The target is a YokE-like PH domain-containing protein from a Candidatus Bathyarchaeota archaeon, possibly a single domain of it. Its site combines helices with a short stretch of strand and nearby loops. The binder is a 64-residue miniprotein with two helices joined by a loop.

Target sequence: MEENEMKETLQEIYIIAKDKNLKIRFFFKGVRYILCINGLIRARDKNFNIVPWSLAFGSKTPYSVLQTISIEKIEVENKDGDIMIFEKLDELISWLKKIRYEK

Starting binder sequence: SEIKEIVEKIYKSLRSPLFGILWSLQYEEEQEEEENGEKKKEYRKLMDIIWKILLIFYYLREAL

Modelled complex:
């Protein structure tokens, strides 16, 4: 149940981000790697250097990472460079749904 | 309308497999050595095609 819901959630986030040219960064509690959505889903270190996915998150899918690792914060950067910060996935989803209609 | 419901079902049915393909292509692209730049570009080209397909259905759903 939760796995399928997380899958649908990430798919929706990714599509809206692609459509609106958004860069999304997920920071995790106690994890030195960042899950980044910027056209591609990439693992990065805290200096934003791309690292191999397996080094950062092992064999976990992006869905599994978001489902199993606690989020510390979420940064969303729009095409103009403005950055918004969310603490919870639900807050991000609600905001993304709002901006979907504004364009 | 019946057309809107059909498009929604198609979109939801295609979305997961297409994202699975996107992730697989990205994983394969990351596994290629930097010296295989042509192969890495081919993976990215394929990802762009998958994105175009996803976005067409996403926009079609929104239009109906």
């Amino acid at each position: 149940m939760e796995e399928n819901e997380m899958k649908e959630t990430l798919q929706e986030i990714y599509i809206i981000a692609k459509d609106k040219n958004l860069k999304i960064r997920f920071f995790f509690k106690g994890v030195r790697y960042i899950l980044c959505i910027n056209g591609l889903i990439r693992a990065r270190d805290k200096n934003f250097n791309i690292v191999p996915w397996s080094l950062a998150f092992g064999s976990k899918t992006p869905y599994s990472v978001l489902q199993t690792i606690s989020i510390e914060k979420i940064e969303v950067e729009n095409k103009d460079g403005d950055i918004m910060i969310f603490e919870k996935l639900d807050e991000l989803i609600s905001w993304l749904k709002k901006i979907r209609y504004e364009k | 309308s019946e057309i809107k419901e059909i498009v929604e079902k198609i979109y939801k049915s295609l979305r997961s497999p297409l994202f699975g393909i996107l992730w697989s292509l990205q994983y394969e692209e990351e596994q290629e050595e930097e010296e295989n730049g042509e192969k890495k570009k081919e993976y990215r080209k394929l990802m762009d095609i998958i994105w175009k397909i996803l976005l067409i259905f996403y926009y079609l759903r929104e239009a109906l």

Every structure and effect here is computed, and none has been confirmed by experiment. Each step mutates the working design, meaning the best binder so far, and is judged against it.

Problem: Is the F19V, W23L, W51K variant predicted to bind less well than the working design?

Solution: Yes, far weaker binding is predicted. In the binder's first helix, F19 rests on target Q11 and Y14, and W23 on target I41, W53 and P62. In the second, W51 covers target Y14, I15 and K18. The variant has no reliable pose. Losing three aromatic rings probably removes too much packing, though their shares cannot be separated.

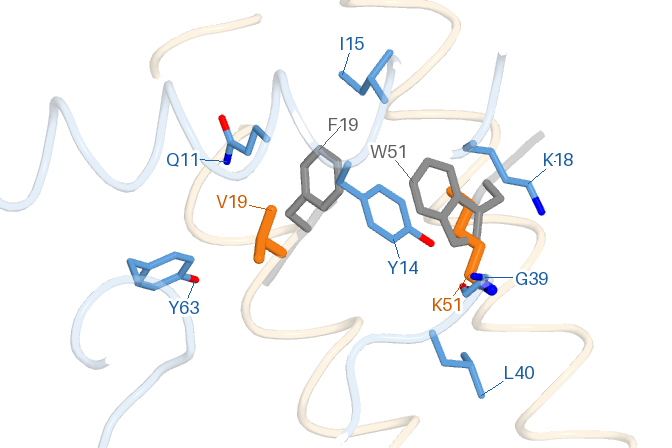
W51K and F19V near target Q11, Y14, I15 and K18, with old side chains gray, new ones orange and target residues blue. Throughout, dashed lines are the polar contacts of just the one model drawn; only those that persist from model to model count as bonds in the text.

Problem: I'm deciding whether to order the L55V, Y59H variant. Is it predicted to bind better or worse?

Solution: Worse; predicted binding drops. On the second helix, L55 lies against target K18, while Y59 packs and hydrogen-bonds with target D19. Both replacements are shorter and may fall out of reach, but the variant's placement is uncertain.

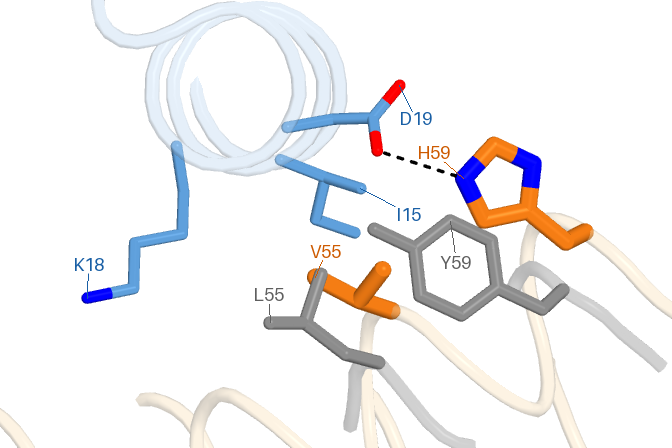
Y59H and L55V with target I15, K18 and D19.

Problem: Could you tell me whether L54V improves predicted affinity?

Solution: No, predicted affinity is steady. L54, in the second helix, has no consistent target contact, whereas valine touches target I15. That hydrophobic contact brings no evident benefit, and leucine stays.

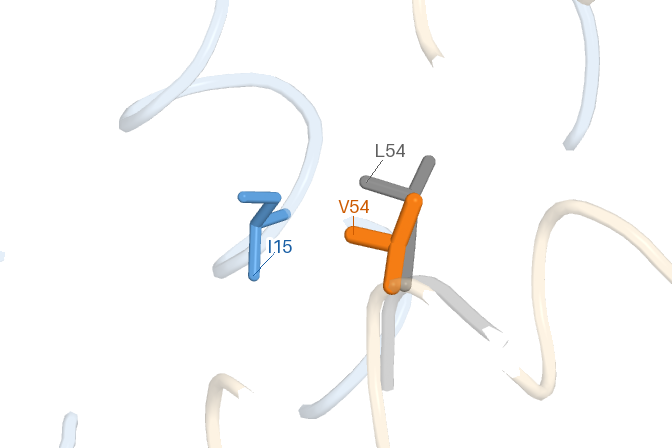
L54V beside target I15.

Problem: After E29R and L55E, is the binder expected to bind more or less avidly?

Solution: Less avidly, the prediction suggests. The binder's loop residue E29 forms a salt bridge with target R42, which arginine would be expected to repel. L55E puts a charge where leucine packs on target K18. With no dependable pose, either mutation could be responsible.

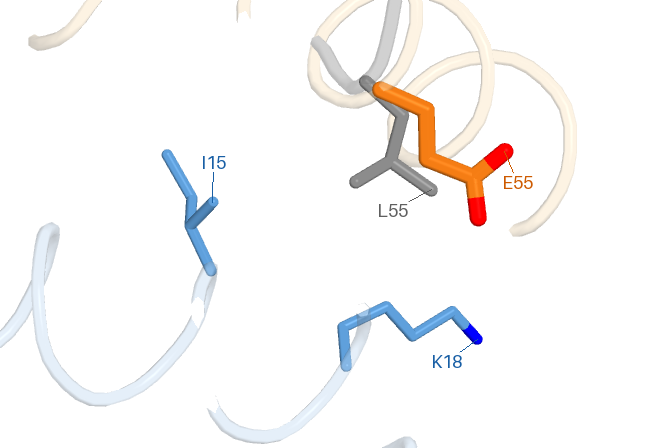
L55E near target I15 and K18, with the variant overlaid on the earlier pose.

Problem: Can you tell me whether Y11V, E30L and Y58V together improve or worsen modelled binding?

Solution: They worsen predicted binding greatly. Binder Y11 and Y58, one from each helix, both lean on target I15, and Y58 also meets target D19. Loop residue E30 pairs with target R42. Two rings and a charge disappear together, which plausibly explains why no convincing pose remains.

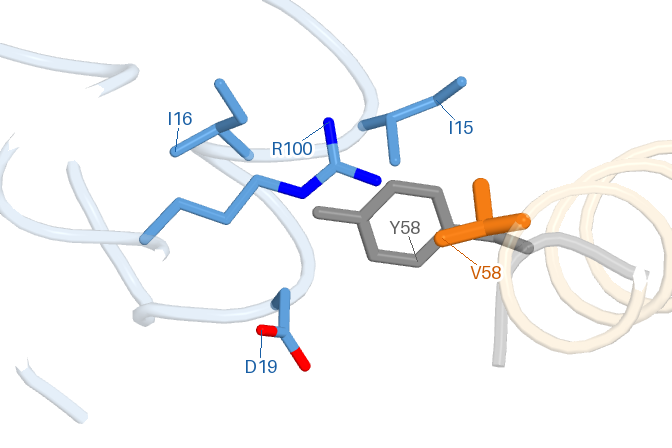
Y58V with target I15, I16, D19 and R100.

Problem: Would you expect E30K to loosen the binder's hold?

Solution: Yes, the modelled hold loosens. This lone mutation replaces a salt-bridge partner of target R42 with a positive side chain. The new pose is uncertain, but lost attraction and added repulsion are reasonable explanations.

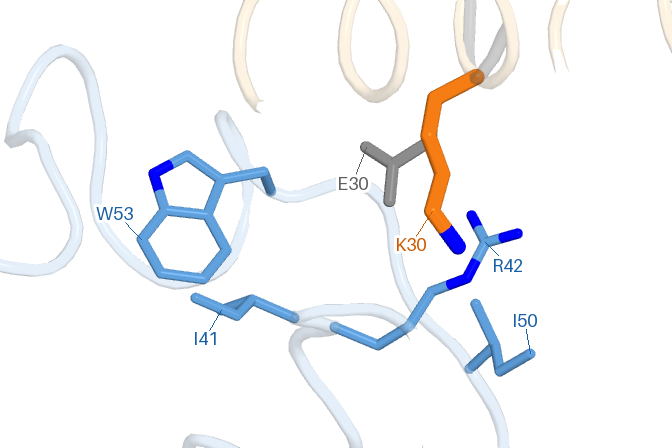
E30K near target I41, R42 and W53, with the variant overlaid on the earlier pose.

Problem: Is the Y58Q variant expected to bind less well?

Solution: Yes, weaker binding is expected. Binder Y58 packs against target I15 and D19, and the variant cannot be placed with confidence. Glutamine can form hydrogen bonds, but it lacks tyrosine's reach and broad face, so polarity alone seems insufficient here.

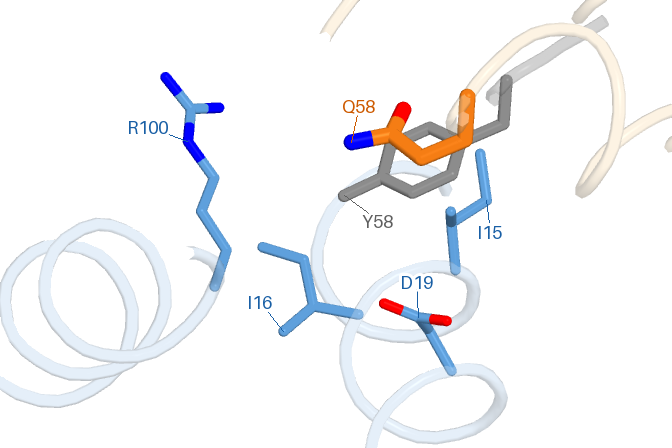
Y58Q with target I15, I16, D19 and R100.

Problem: I'm considering the F19Y, Q26L variant. Is it predicted to bind better or worse?

Solution: Far worse, by prediction, and no trustworthy pose emerges. F19Y adds a hydroxyl to the ring against target Q11 and Y14. Q26, in the first helix, packs on target L40 and I41 and hydrogen-bonds to the I41 backbone, a bond leucine's side chain cannot make. Neither mutation's effect is isolated.

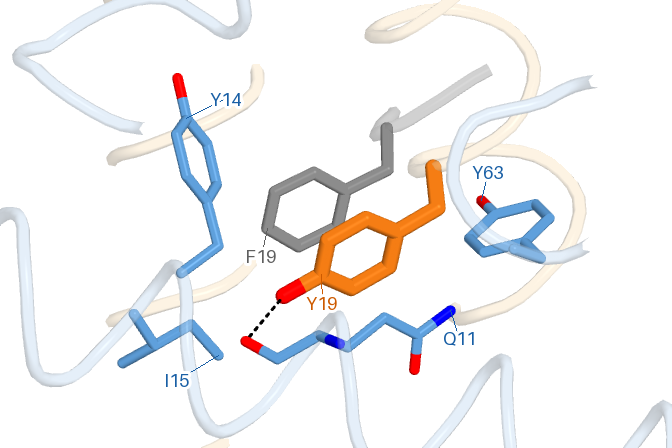
F19Y among target Q11, Y14, I15 and Y63.

Problem: Could you tell me whether S16G improves computed affinity?

Solution: No, computed affinity is about the same. S16, in the first helix, hydrogen-bonds to target Q11, which glycine only grazes. The bond therefore looks dispensable, although the working design keeps serine.

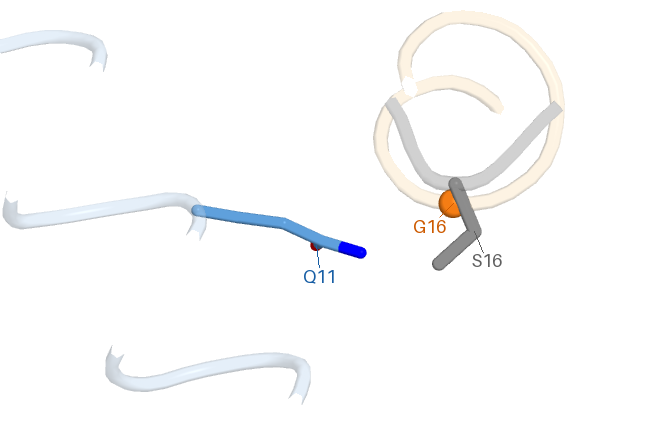
S16G beside target Q11.

Problem: After E38K and R44E, is the binder expected to bind more or less avidly?

Solution: More avidly, the prediction suggests, and both mutations enter the working design. These second-helix positions make no steady target contact before or after, so contacts do not explain the gain. Net charge is unchanged, but its redistribution might affect the binder's own shape.

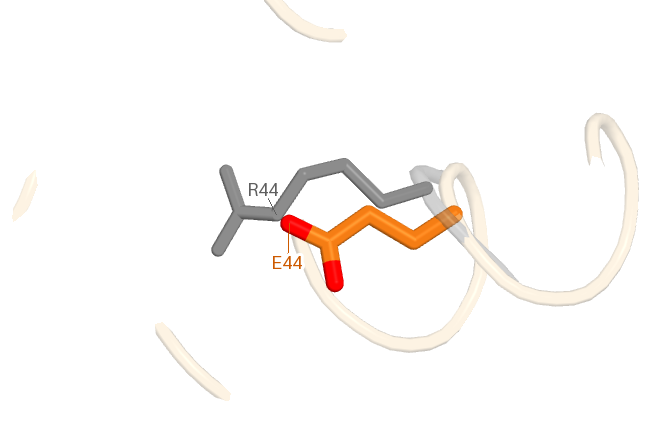
R44E, with no target residue near enough to draw.

Problem: Can you tell me whether E29D improves or worsens modelled binding?

Solution: It worsens predicted binding. Binder E29 forms a salt bridge with target R42, while aspartate makes no lasting contact. The charge is the same but the side chain is one carbon shorter, suggesting that reach matters from this loop.

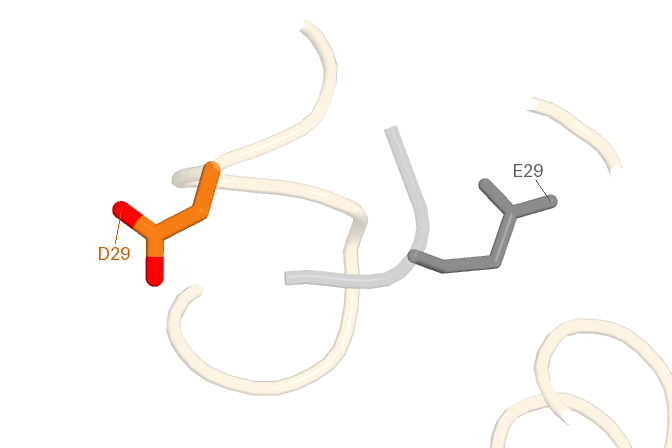
E29D with the old binder overlaid on the new pose and no target residue near enough to draw.

Problem: Would you expect S16D, W51F and Y58S to loosen the hold?

Solution: Yes, it is predicted to loosen. D16 keeps the hydrogen bond to target Q11, and F51 still covers target Y14, I15 and K18. S58 touches target I15 and gains a hydrogen bond to target R100, but loses target D19. Elsewhere, binder W23 leaves target W53 and bonds to target Y63. Given the Y58Q result, losing the ring at position 58 is a plausible cause, though unproven.

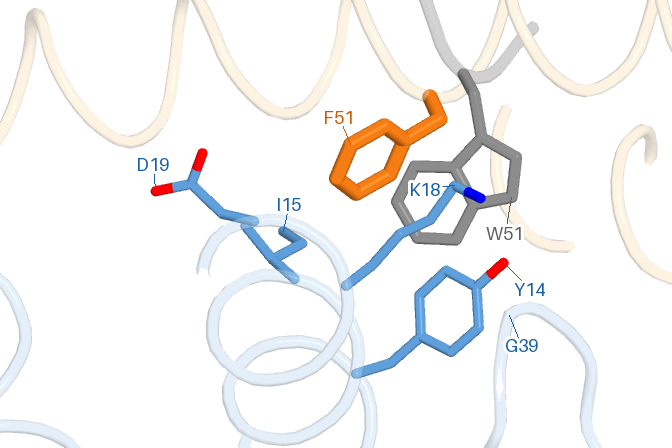
W51F with target Y14, I15, K18 and D19.

Problem: Is the S16Y, F19N, E30F variant predicted to bind less well?

Solution: Yes, much weaker binding is predicted, with no reliable pose. Tyrosine adds bulk beside target Q11, and asparagine removes the ring lying on target Q11, Y14 and I15. In the current working design, E30 packs on target P52 and hydrogen-bonds to the target W53 backbone, a role phenylalanine is ill suited to. Any of these could contribute.

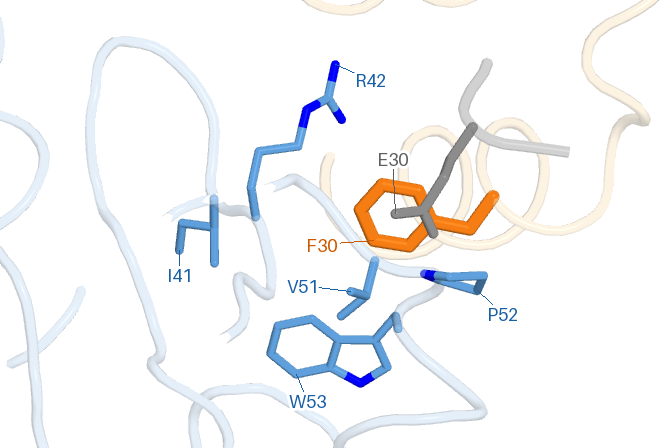
E30F near target R42, P52 and W53.

Problem: I'm deciding whether to order the R15K variant. Is it predicted to bind better or worse?

Solution: Far better in the prediction, and K15 is carried forward. R15, in the first helix, hydrogen-bonds to target Q11 and packs on target Q11 and I15. Lysine only brushes these and target E8 and E12. Further along, binder Q26 gains a backbone hydrogen bond to target R42, and binder E30 packs on target W53. The slimmer side chain may let the whole binder settle better.

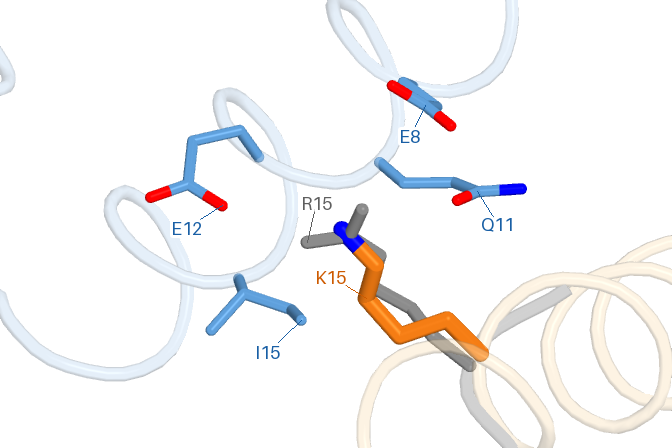
R15K with target E8, Q11, E12 and I15.

Problem: Could you tell me whether Y58F improves predicted affinity?

Solution: No, predicted affinity drops sharply. Phenylalanine packs on target I15 and D19 just as tyrosine does, so the contacts do not account for the loss. Only the hydroxyl is missing, which suggests that it matters in this charged neighborhood, near target E12 and R100.

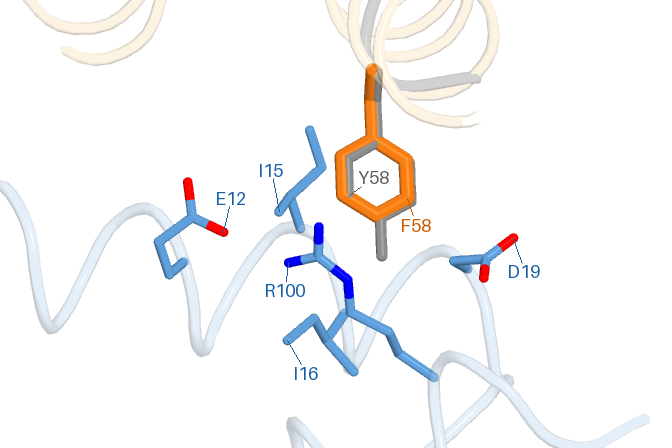
Y58F with target E12, I15, I16, D19 and R100.

Problem: After E30D and E62A, is the binder expected to bind more or less avidly?

Solution: Far less avidly, as modelled. D30 forms a salt bridge with target R42 but gives up glutamate's contacts with target P52 and W53. E62A, in the second helix, removes a salt bridge to target R100. Binder Q26 also loses hydrogen bonds to target Y14 and R42, and binder Y27 leaves target W53. One new ion pair apparently cannot offset all this.

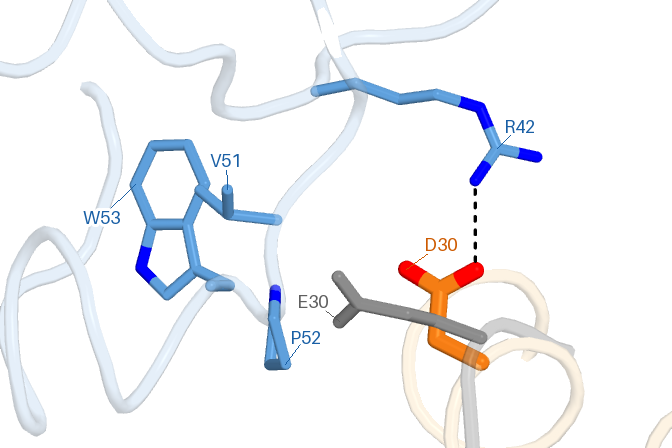
E30D with target R42, V51, P52 and W53.

Problem: Can you tell me whether W23L and W51M improve or worsen modelled binding?

Solution: They worsen predicted binding greatly. M51 retains contact with target Y14, I15 and K18. L23 keeps target P62 and gains Y63, but loses target I41 and W53. Binder F19 also slips off target I15, and binder Q26 loses two hydrogen bonds. Leucine may be too small here, though both L23 variants also alter position 51.

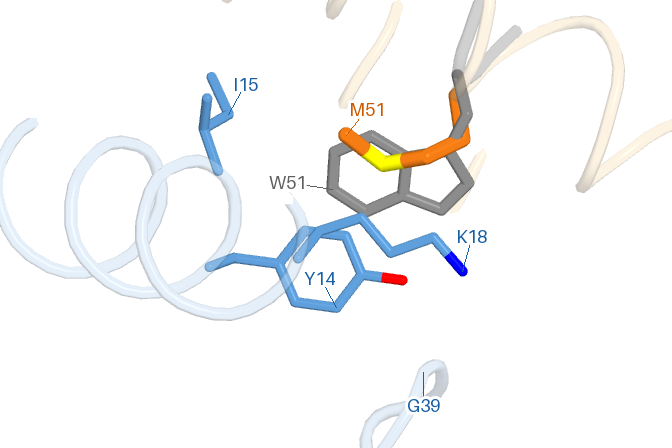
W51M with target Y14, I15, K18 and G39.

Problem: Would you expect Q26M, W51F and I56P to loosen the hold?

Solution: No, it is predicted to tighten, and all three are kept. The pose shifts. M26 trades glutamine's hydrogen bonds for packing on target I41, W53 and P62, a nonpolar patch suited to methionine. F51 leaves target Y14, keeps I15 and K18, and adds D19. Position 56, in the second helix, makes no steady contact either way, though proline could bend the helix. Binder L22 gains target L40 and I41, while binder W23 leaves target W53. No single mutation can be credited.

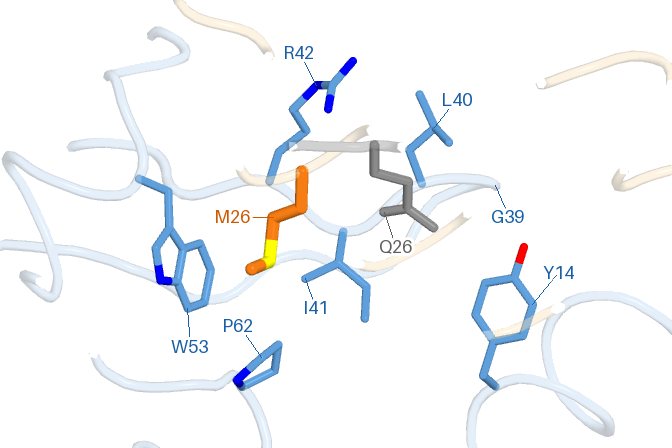
Q26M with target L40, I41, R42, W53 and P62.

This variant is the best overall. It carries R15K, Q26M, E38K, R44E, W51F and I56P, has a confidently modelled interface, and is predicted to bind far better than the starting design.

Final binder sequence: SEIKEIVEKIYKSLKSPLFGILWSLMYEEEQEEEENGKKKKEYEKLMDIIFKILLPFYYLREAL

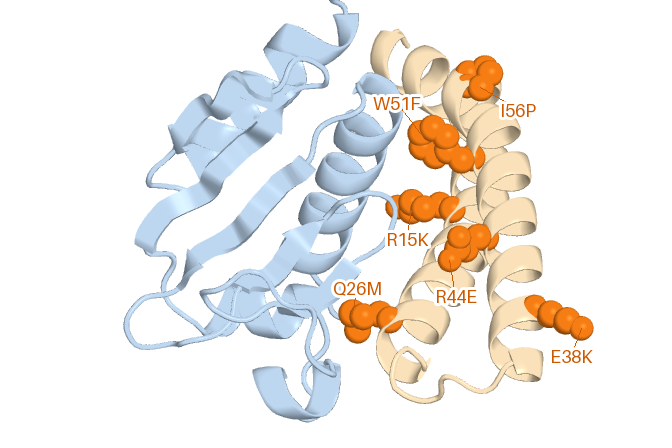
The final complex, with the target pale blue, the binder pale orange and side chains that differ from the start as orange spheres.

The predictions favor broad hydrophobic coverage of this target. Binder Y11, F19, F51, L54 and Y58 surround target I15, while binder L22, W23, M26 and Y27 cover the patch formed by target L40, I41, W53 and P62. Position 15, beside target Q11, does better with lysine than arginine.

Around that packing, the predictions favor polar groups with enough reach. Position 58 wants tyrosine, whose hydroxyl can serve the final pose's hydrogen bonds to target E12 and R100. Binder Y59 bonds to target D19, and the acids E29, D48 and E62 pair with target R42, K18 and R100 respectively.

The clearest things to avoid are replacing Y58, shortening E29 and putting lysine at position 30. Replacing F19 or W23 also looks risky, although those mutations appear only in combinations.